Substitutions in a minibinder against a Paenibacillus JAB domain-containing protein

The target was a JAB domain-containing protein from Paenibacillus.

Target sequence: MESRVFITSYAYAQLVRVCRAAWPHEACGVLSAPRAPHHESIGPTDGVHPVPNASDRPEARFAFEAESWIETFYRITNNRQMIAGFYHSHPNGSPLPSGSDAAGWPGLPGAAYWIVSFSVRDRAQVKAYLPRQDASGALVFTQVSVQIT

Starting binder sequence: DDDEEEEIFDRILEILEEIAEILEEIIEILVKRYRRLKKQGGKGRREYKIVKKIILPLMKAHMGVEQLMVEVAAIKEEKRRRRQ

Predicted structure:
Amino acid sequence: MESRVFITSYAYAQLVRVCRAAWPHEACGVLSAPRAPHHESIGPTDGVHPVPNASDRPEARFAFEAESWIETFYRITNNRQMIAGFYHSHPNGSPLPSGSDAAGWPGLPGAAYWIVSFSVRDRAQVKAYLPRQDASGALVFTQVSVQIT
Amino acid sequence: DDDEEEEIFDRILEILEEIAEILEEIIEILVKRYRRLKKQGGKGRREYKIVKKIILPLMKAHMGVEQLMVEVAAIKEEKRRRRQ
């Protein structure tokens, strides 16, 4: 069974734009979707919420700046939306999660983790992952298909 | 029986929604206080640190409750499909 995540074309363009604007630093932030009234599923991601990168090595790492994270959370939950995922960018090319990426993620089970990489000079590559624990309890990321709606 | 079990999951979802709403209210109160403390500057420094220390765990709790609601709803949907 193939898992998918859904994003509107507008939000996809916003995601790439905000990540490109941060180059050569890692961009990071939160993705939101409309809250489903019956909790059966969430709608496609339609909101992109940048959070300033507070890492002391922002060209290679990310960390959410705490005050902006608090404000972003409040804005999402107060606007009939829920957190659908988190994103960060890799300005030096790899579309794959790294071990340091795992340490920087907020650790929310069920939320998709998105990576925007710039391994092609003027083109972003967008991949999404779902976190799971392997047999040892370690966090691993399994790639899922991205569908633009 | 299946009907009684589904009513239990409906009740669990109701309670989880109430918990999420309570967490949202607490977070709203603290965010409003946090914003006021930012405008005050140094006079609110001690309370500002306390509010930050409280808000972040409450945000994690709220996200956890929302994930539990998704999981309980998935259990209900699986049981509904099994009856078809």

All structures were computed, and each change in binding reflects a prediction about the variant's interface, not a measurement.

The first variant carried Tyr48→Ala, Ala61→Val and Glu77→Gln, all in the binder's second helix. The prediction was that binding stayed about level. Ala48 gave up the tyrosine's hydrogen bond to target Glu67, Val61 made no lasting contact, and Gln77 only grazed target Glu40. That hydrogen bond therefore seemed dispensable in this setting. The starting design remained the parent.

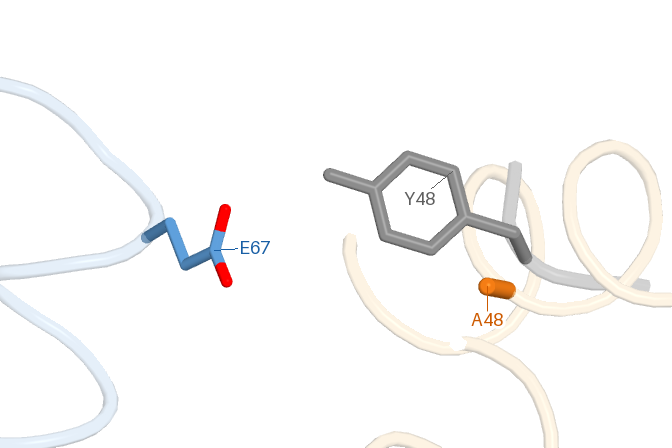
Tyr48→Ala beside target Glu67, with the old side chain in gray, the new one in orange and the target in blue. Throughout, dashed lines are the polar contacts of just the one model drawn; the discussion ignores those that don't recur across predictions.

Glu66→Asp, in the second helix, was predicted to leave the binder holding the target more tightly. Both acids formed a salt bridge with target Arg35, but aspartate, shorter by one methylene, also packed against target Met82. The shorter side chain may have kept the charge pairing while fitting the surface more snugly. This variant became the parent.

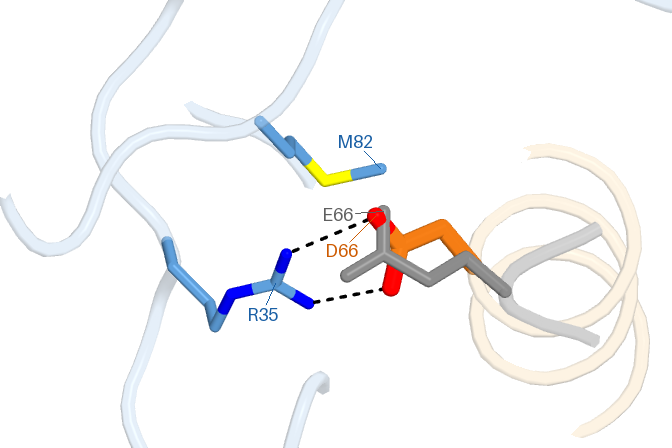
Glu66→Asp with target Arg35 and Met82.

With Asp66→Pro, predicted engagement of the target waned. Proline kept neither the salt bridge to target Arg35 nor the packing on Met82. Binder Glu24 picked up a bridge to that arginine, but binder Glu28 and Met69 lost their packing on target Tyr74 and His39, respectively. Proline lacks both a charge and a backbone amide hydrogen, so it may have disturbed the helix as well as removing the ion pair. The parent was kept.

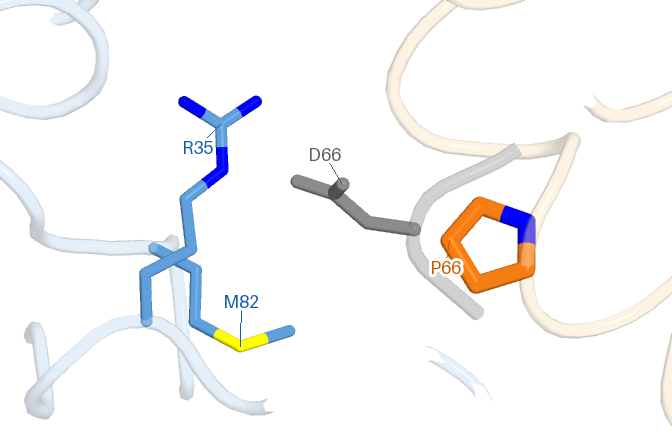
Asp66→Pro with target Arg35 and Met82.

For Ala20→Leu and Glu28→Asp in the first helix, with Ala73→Val in the second, the call was that predicted binding rose. Leu20 just reached target Arg35. Asp28 kept the packing on target Tyr74 and added a hydrogen bond to it, while Val73 rested against target loop residues His39 and Glu40, which alanine had only brushed. Better filling and the new polar contact could each have helped. All three substitutions passed into the new parent.

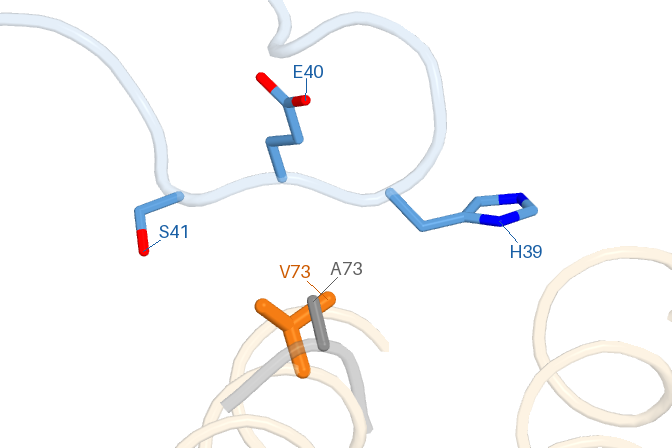
Ala73→Val with target His39, Glu40 and Ser41.

Glu17→Phe and Asp28→Val in the first helix, with Met59→Val in the second, were expected to loosen binding greatly. Phe17 replaced a hydrogen bond to target His39 with packing, and Val28 lost the hydrogen bond to target Tyr74, scarcely reaching the ring. Met59 had spanned target Trp69, Ile70 and Phe73, a hydrophobic patch on a helix, but the shorter valine missed Ile70. A new hydrogen bond from binder Tyr34 to target Glu67 evidently did not compensate, and the parent stayed.

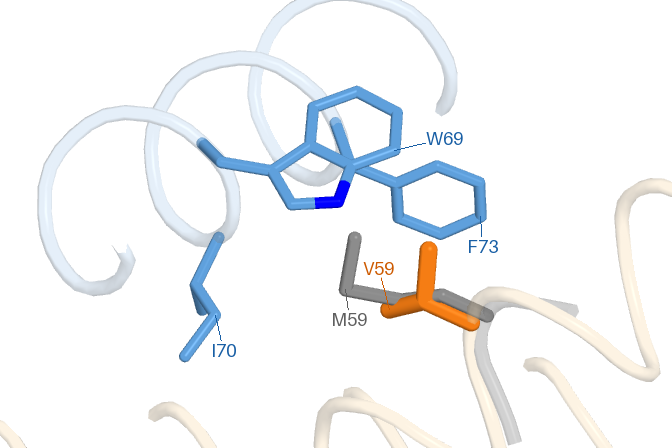
Met59→Val with target Trp69, Ile70 and Phe73.

Modelled engagement weakened with Leu20→Asp in the first helix and Leu56→Ala and Asp66→Val in the second. Val66 packed on target Arg35 and Met82 without a charge, while binder Asp20 and Glu24 formed salt bridges to the arginine instead. Ala56 no longer reached target Ile70, and binder Lys52 lost it too. Pairing the arginine from elsewhere apparently could not offset the combined losses. The parent was retained.

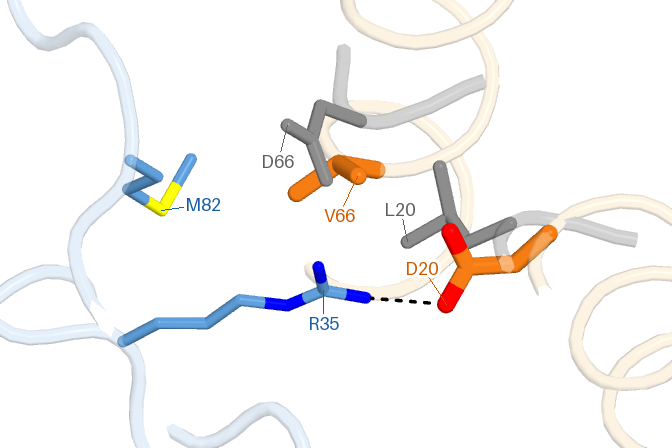
Asp66→Val and Leu20→Asp with target Arg35 and Met82.

For Ile55→His, His62→Phe and Gln67→Ser, all in the second helix, the forecast was a steep fall in binding. His55 still lay on target Ile70, but binder Leu56 no longer did. Phe62 kept target Phe73 and added Thr77, and Ser67 traded packing on target Gly110 for a hydrogen bond to the backbone of Pro109. A polar ring against Ile70 may have been costly, though the contacts did not explain so large a drop. The parent was unchanged.

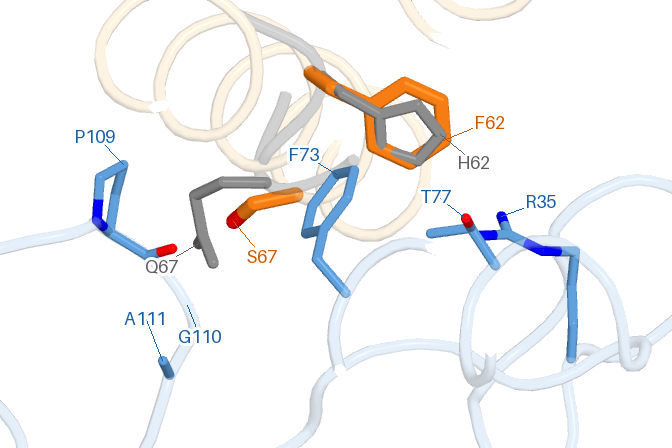
His62→Phe and Gln67→Ser with target Arg35, Phe73, Thr77, Pro109, Gly110 and Ala111.

Leu20→Tyr in the first helix, with Lys52→Tyr and Lys60→Leu in the second, was predicted to make binding less tight. Tyr20 hydrogen-bonded to target Arg35, and Leu60 lay on target Pro106 instead of Leu108. Lys52 had paired its charge with target Glu67 and packed on Ile70, whereas tyrosine rested on Ala66. Other contacts shifted too: binder Val31 gained target Ile70 as Leu56 lost it, and binder Arg35 left target Tyr74 and gained a bridge to Glu67. This rearranged fit seemed poorer, and it was not carried forward.

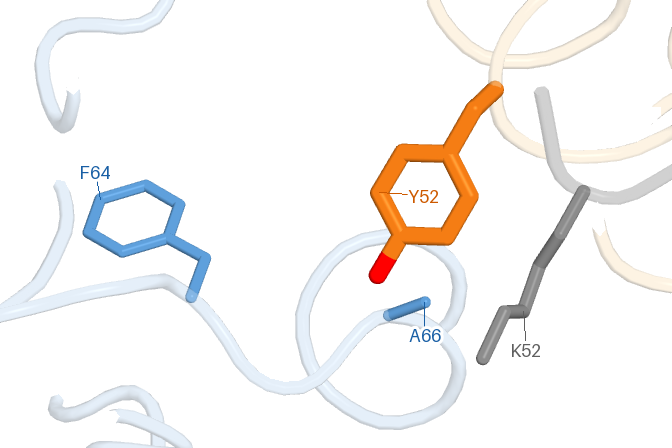
Lys52→Tyr with target Phe64 and Ala66, the old binder overlaid on the new pose.

Predicted engagement dropped sharply with Asp28→Ile and Arg35→Lys in the first helix and Met59→Tyr in the second. In the parent, binder Asp28 and Arg35 had both contacted target Tyr74, the arginine had bridged to Glu71, and Met59 had covered the hydrophobic patch. The variant could not be placed reliably on the target, so its contacts were unknown. Altering all these neighboring interactions together may have been too disruptive. The parent stood.

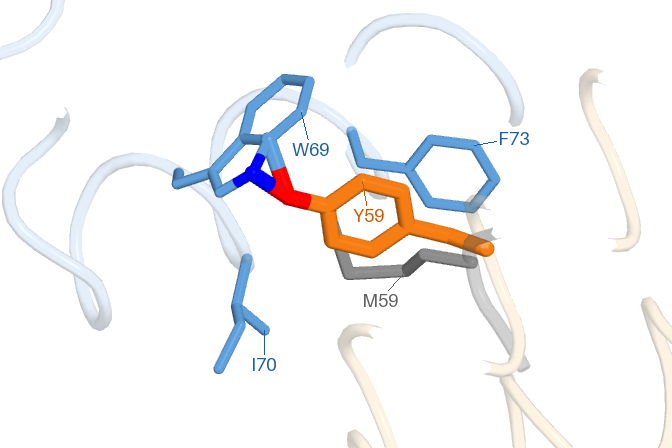
Met59→Tyr with target Trp69, Ile70 and Phe73.

For Glu24→Asp, in the first helix, the computed call was essentially flat binding. Glutamate had only skimmed target Arg35 and Thr77, and aspartate made no persistent contact. Losing such marginal contacts apparently cost little, and the parent kept Glu24.

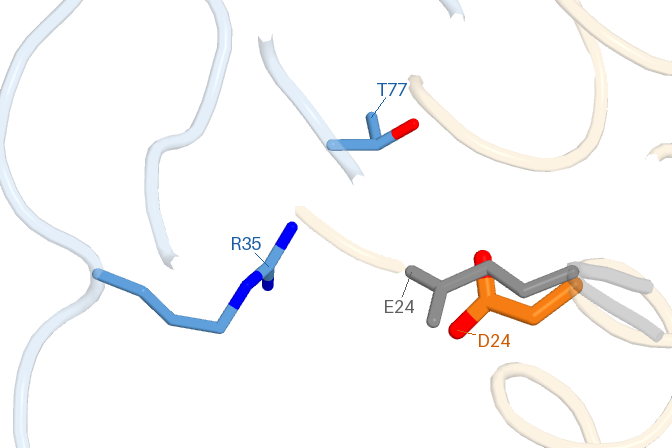
Glu24→Asp with target Arg35 and Thr77.

Gln40→Met, toward the end of the first helix, was expected to leave binding about as tight as before. Neither side chain made lasting contact with the target, so the added hydrophobicity presumably had nothing to act on. The substitution was not kept.

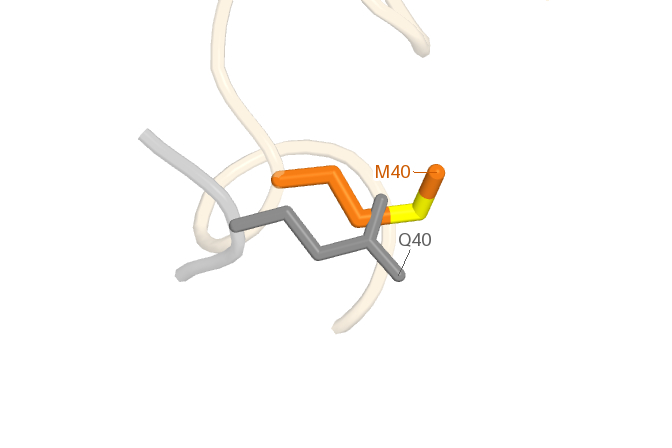
Gln40→Met, with no target residue near enough to be drawn.

Computed engagement fell a long way with Lys52→Asn, Lys60→Val and Val73→Lys, all in the second helix. Asn52 lost both target Glu67 and Ile70, Val60 preserved the packing on target Leu108, and Lys73 only grazed target His39 and Glu40. Binder Tyr34 replaced Tyr48 in hydrogen-bonding to Glu67, and binder Val51 reached Ile70. The losses at positions 52 and 73 were plausible causes, but could not be separated. The parent remained.

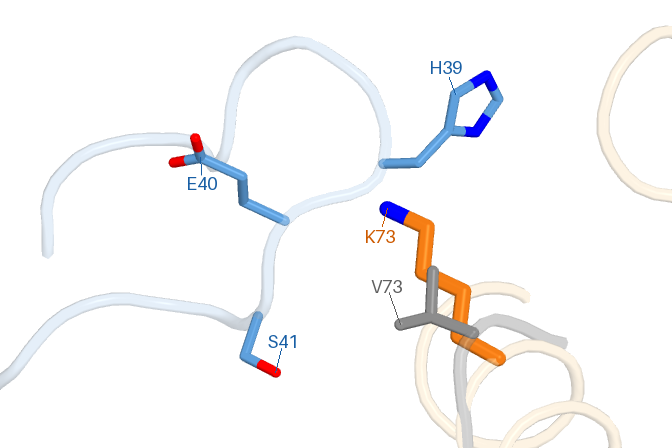
Val73→Lys with target His39, Glu40 and Ser41.

For Asp28→Leu in the first helix, with Lys52→Tyr and Met69→Arg in the second, the prediction was much weaker binding. Leu28 packed on target Tyr74 without a hydrogen bond, and Tyr52 packed on target Ala66 and Ile70 without the bridge to Glu67. Arg69 brushed target Ala36, Pro37, His38 and Met82. Binder Asp66 lost both target Arg35 and Met82, although binder Glu24 paired with the arginine. The new positive charge may have competed for nearby Asp66. The parent was kept.

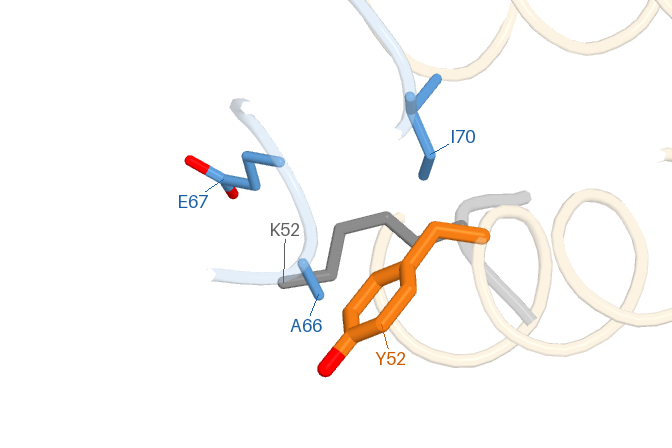
Lys52→Tyr with target Ala66, Glu67 and Ile70.

Tyr34→His and Arg35→Lys in the first helix, with Tyr48→Asp in the second, weakened the binder's modelled hold. His34 hydrogen-bonded to target Glu67 where tyrosine had packed. Lys35 kept the bridge to target Glu71 but lost the packing on Tyr74, which arginine's flat guanidinium group may suit better. Asp48 lost the hydrogen bond to Glu67. Since alanine had been tolerated there, an acid near an acidic surface was a likelier problem than the missing bond. The parent did not change.

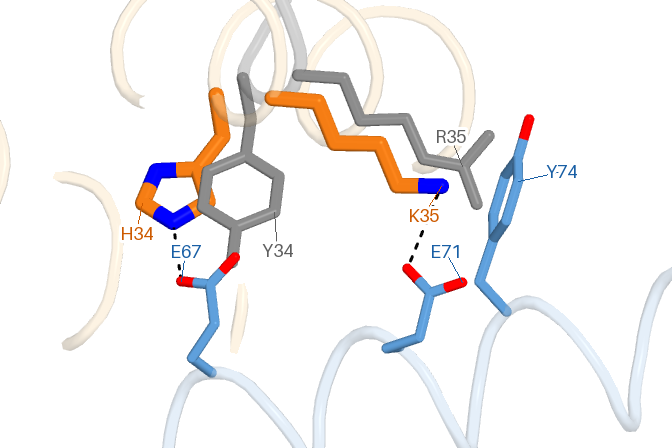
Tyr34→His and Arg35→Lys with target Glu67, Glu71 and Tyr74.

Predicted engagement declined with Glu17→Pro and Asp28→Gln in the first helix and Gln67→Asn in the second. Pro17 and Gln28 packed on target His39 and Tyr74, respectively, but each lost a hydrogen bond, and proline may also have strained the helix. The shorter Asn67 only skimmed target Pro109 and Gly110. A new bridge from binder Lys43 to target Glu67 was apparently not enough, so the parent stayed.

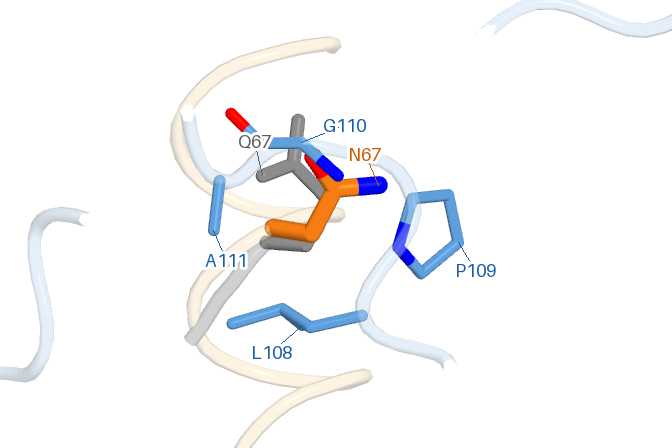
Gln67→Asn with target Leu108, Pro109, Gly110 and Ala111.

For Glu24→Asp and Tyr34→Phe in the first helix, with His62→Ile in the second, the prediction was stronger binding. Phe34 kept its packing on target Glu67 and extended it to Ile70, while Ile62 offered target Phe73 a wholly nonpolar partner. Asp24 now bridged to target Arg35, against which binder Leu20 also packed, although binder Val73 lost target Glu40. Glu24→Asp alone had been neutral, so the gain presumably needed one or both hydrophobic substitutions. This variant became the parent.

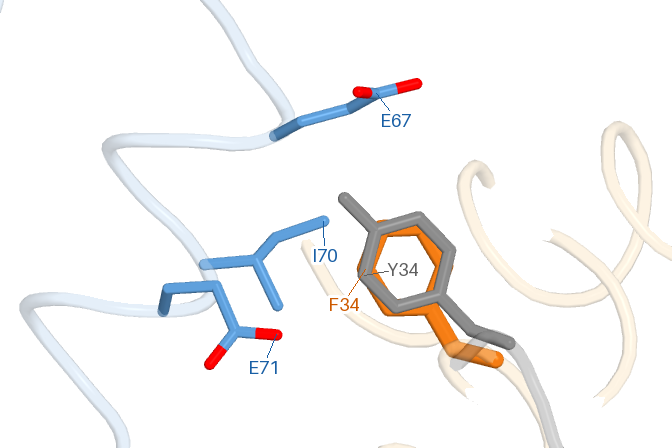
Tyr34→Phe with target Glu67, Ile70 and Glu71.

Val31→Phe and Lys32→Val in the first helix, with Asp66→Leu in the second, were expected to leave binding far weaker. Phe31 spread from target Tyr74 onto Ile70 and Glu71, and Val32 lost a faint contact with Tyr74. Leu66 gave up the salt bridge and the Met82 packing, merely grazing target Arg35 and His39. Binder Leu20 and Asp24 lost the arginine too. Its loss of partners, perhaps with crowding by Phe31, could have accounted for the drop. The parent was retained.

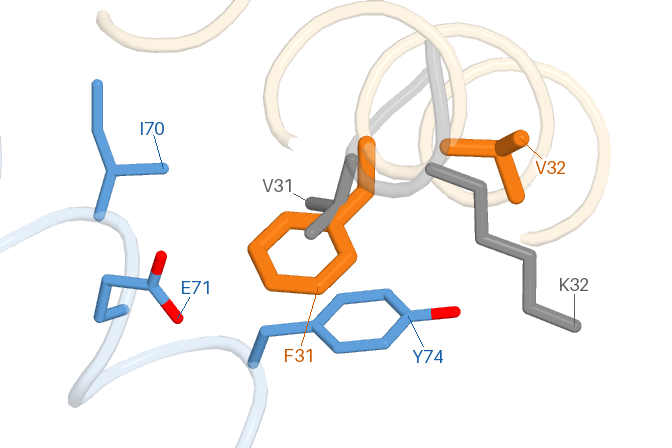
Val31→Phe and Lys32→Val with target Ile70, Glu71 and Tyr74.

Modelled engagement held roughly steady with Asp28→Tyr in the first helix and Gly64→Met and Val73→Thr in the second. Tyr28 packed on target Tyr74 without the hydrogen bond, so that bond was not indispensable, perhaps because ring packing could stand in for it. Met64, like glycine, hardly reached target Leu108. Thr73, similar in shape to valine, rested on target Glu40 instead of His39 and Ser41. The parent stood.

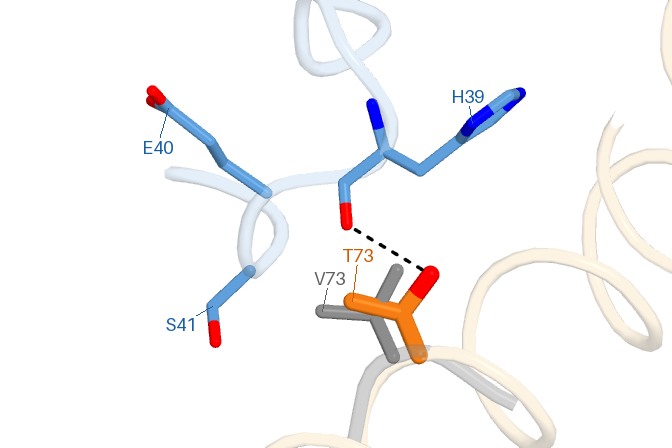
Val73→Thr with target His39, Glu40 and Ser41.

For Asp10→Tyr in the first helix, with Asp66→Trp and Val70→Leu in the second, the forecast was reduced binding. Tyr10 lost a marginal contact with target His39. Trp66 packed on target Thr77, Met82 and Ile83 but could not form the salt bridge to Arg35, which binder Leu20 and Asp24 also lost. Leu70 only brushed target His39 and Met82, whereas valine had packed on Ile42 and Met82. Extra bulk seemed a poor exchange for charge pairing and close fit, and the parent was kept.

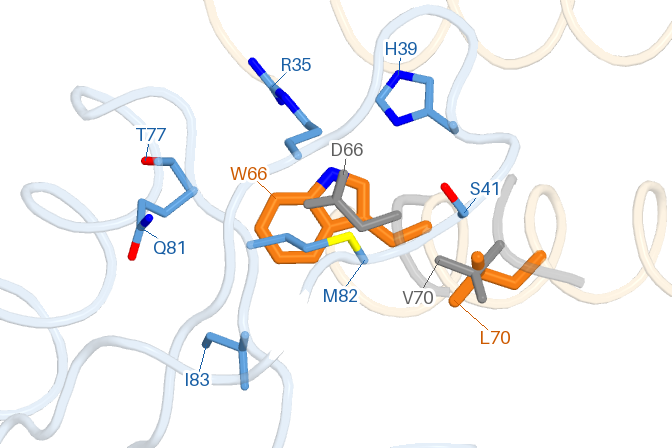
Asp66→Trp and Val70→Leu with target Arg35, His39, Ser41, Thr77, Gln81, Met82 and Ile83.

The best design overall was that parent, carrying Ala20→Leu, Glu24→Asp, Glu28→Asp, Tyr34→Phe, His62→Ile, Glu66→Asp and Ala73→Val. It was predicted to bind far better than the starting design, with a confidently modelled interface.

Final binder sequence: DDDEEEEIFDRILEILEEILEILDEIIDILVKRFRRLKKQGGKGRREYKIVKKIILPLMKAIMGVDQLMVEVVAIKEEKRRRRQ

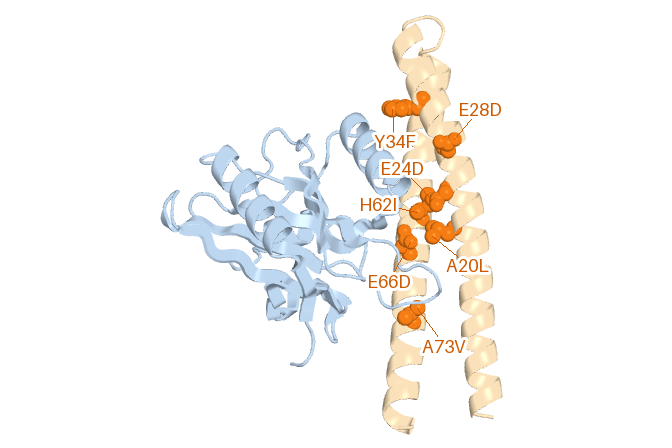
The whole final complex, with the target pale blue, the binder pale orange and the side chains changed from the start as orange spheres.

The predictions favored a hydrophobic center over target Trp69, Ile70 and Phe73, supplied by binder Ile27, Phe34, Ile55, Leu56, Met59, Ile62 and Met63, the last also reaching target Ile83 and Leu108. Around it they favored complementary charges: binder Asp66 and Asp24 for target Arg35, binder Arg35 for target Glu71, and binder Lys38 and Lys52 near target Glu67. Aspartate at position 66 had the clearest support, from single substitutions. Target Tyr74 was met by binder Val31, Arg35 and Asp28, with tyrosine tolerated at 28. Compact side chains at binder positions 70 and 73 suited target Met82 and the loop from His39 to Ile42.

The predictions disfavored proline or hydrophobic residues at binder position 66, aliphatic residues at 28, replacement of Met59, Lys52 or Gln67, lysine at 35 or 73, and loss of packing on target Ile70. Most of those warnings came from combined substitutions, so they were less certain for any one position.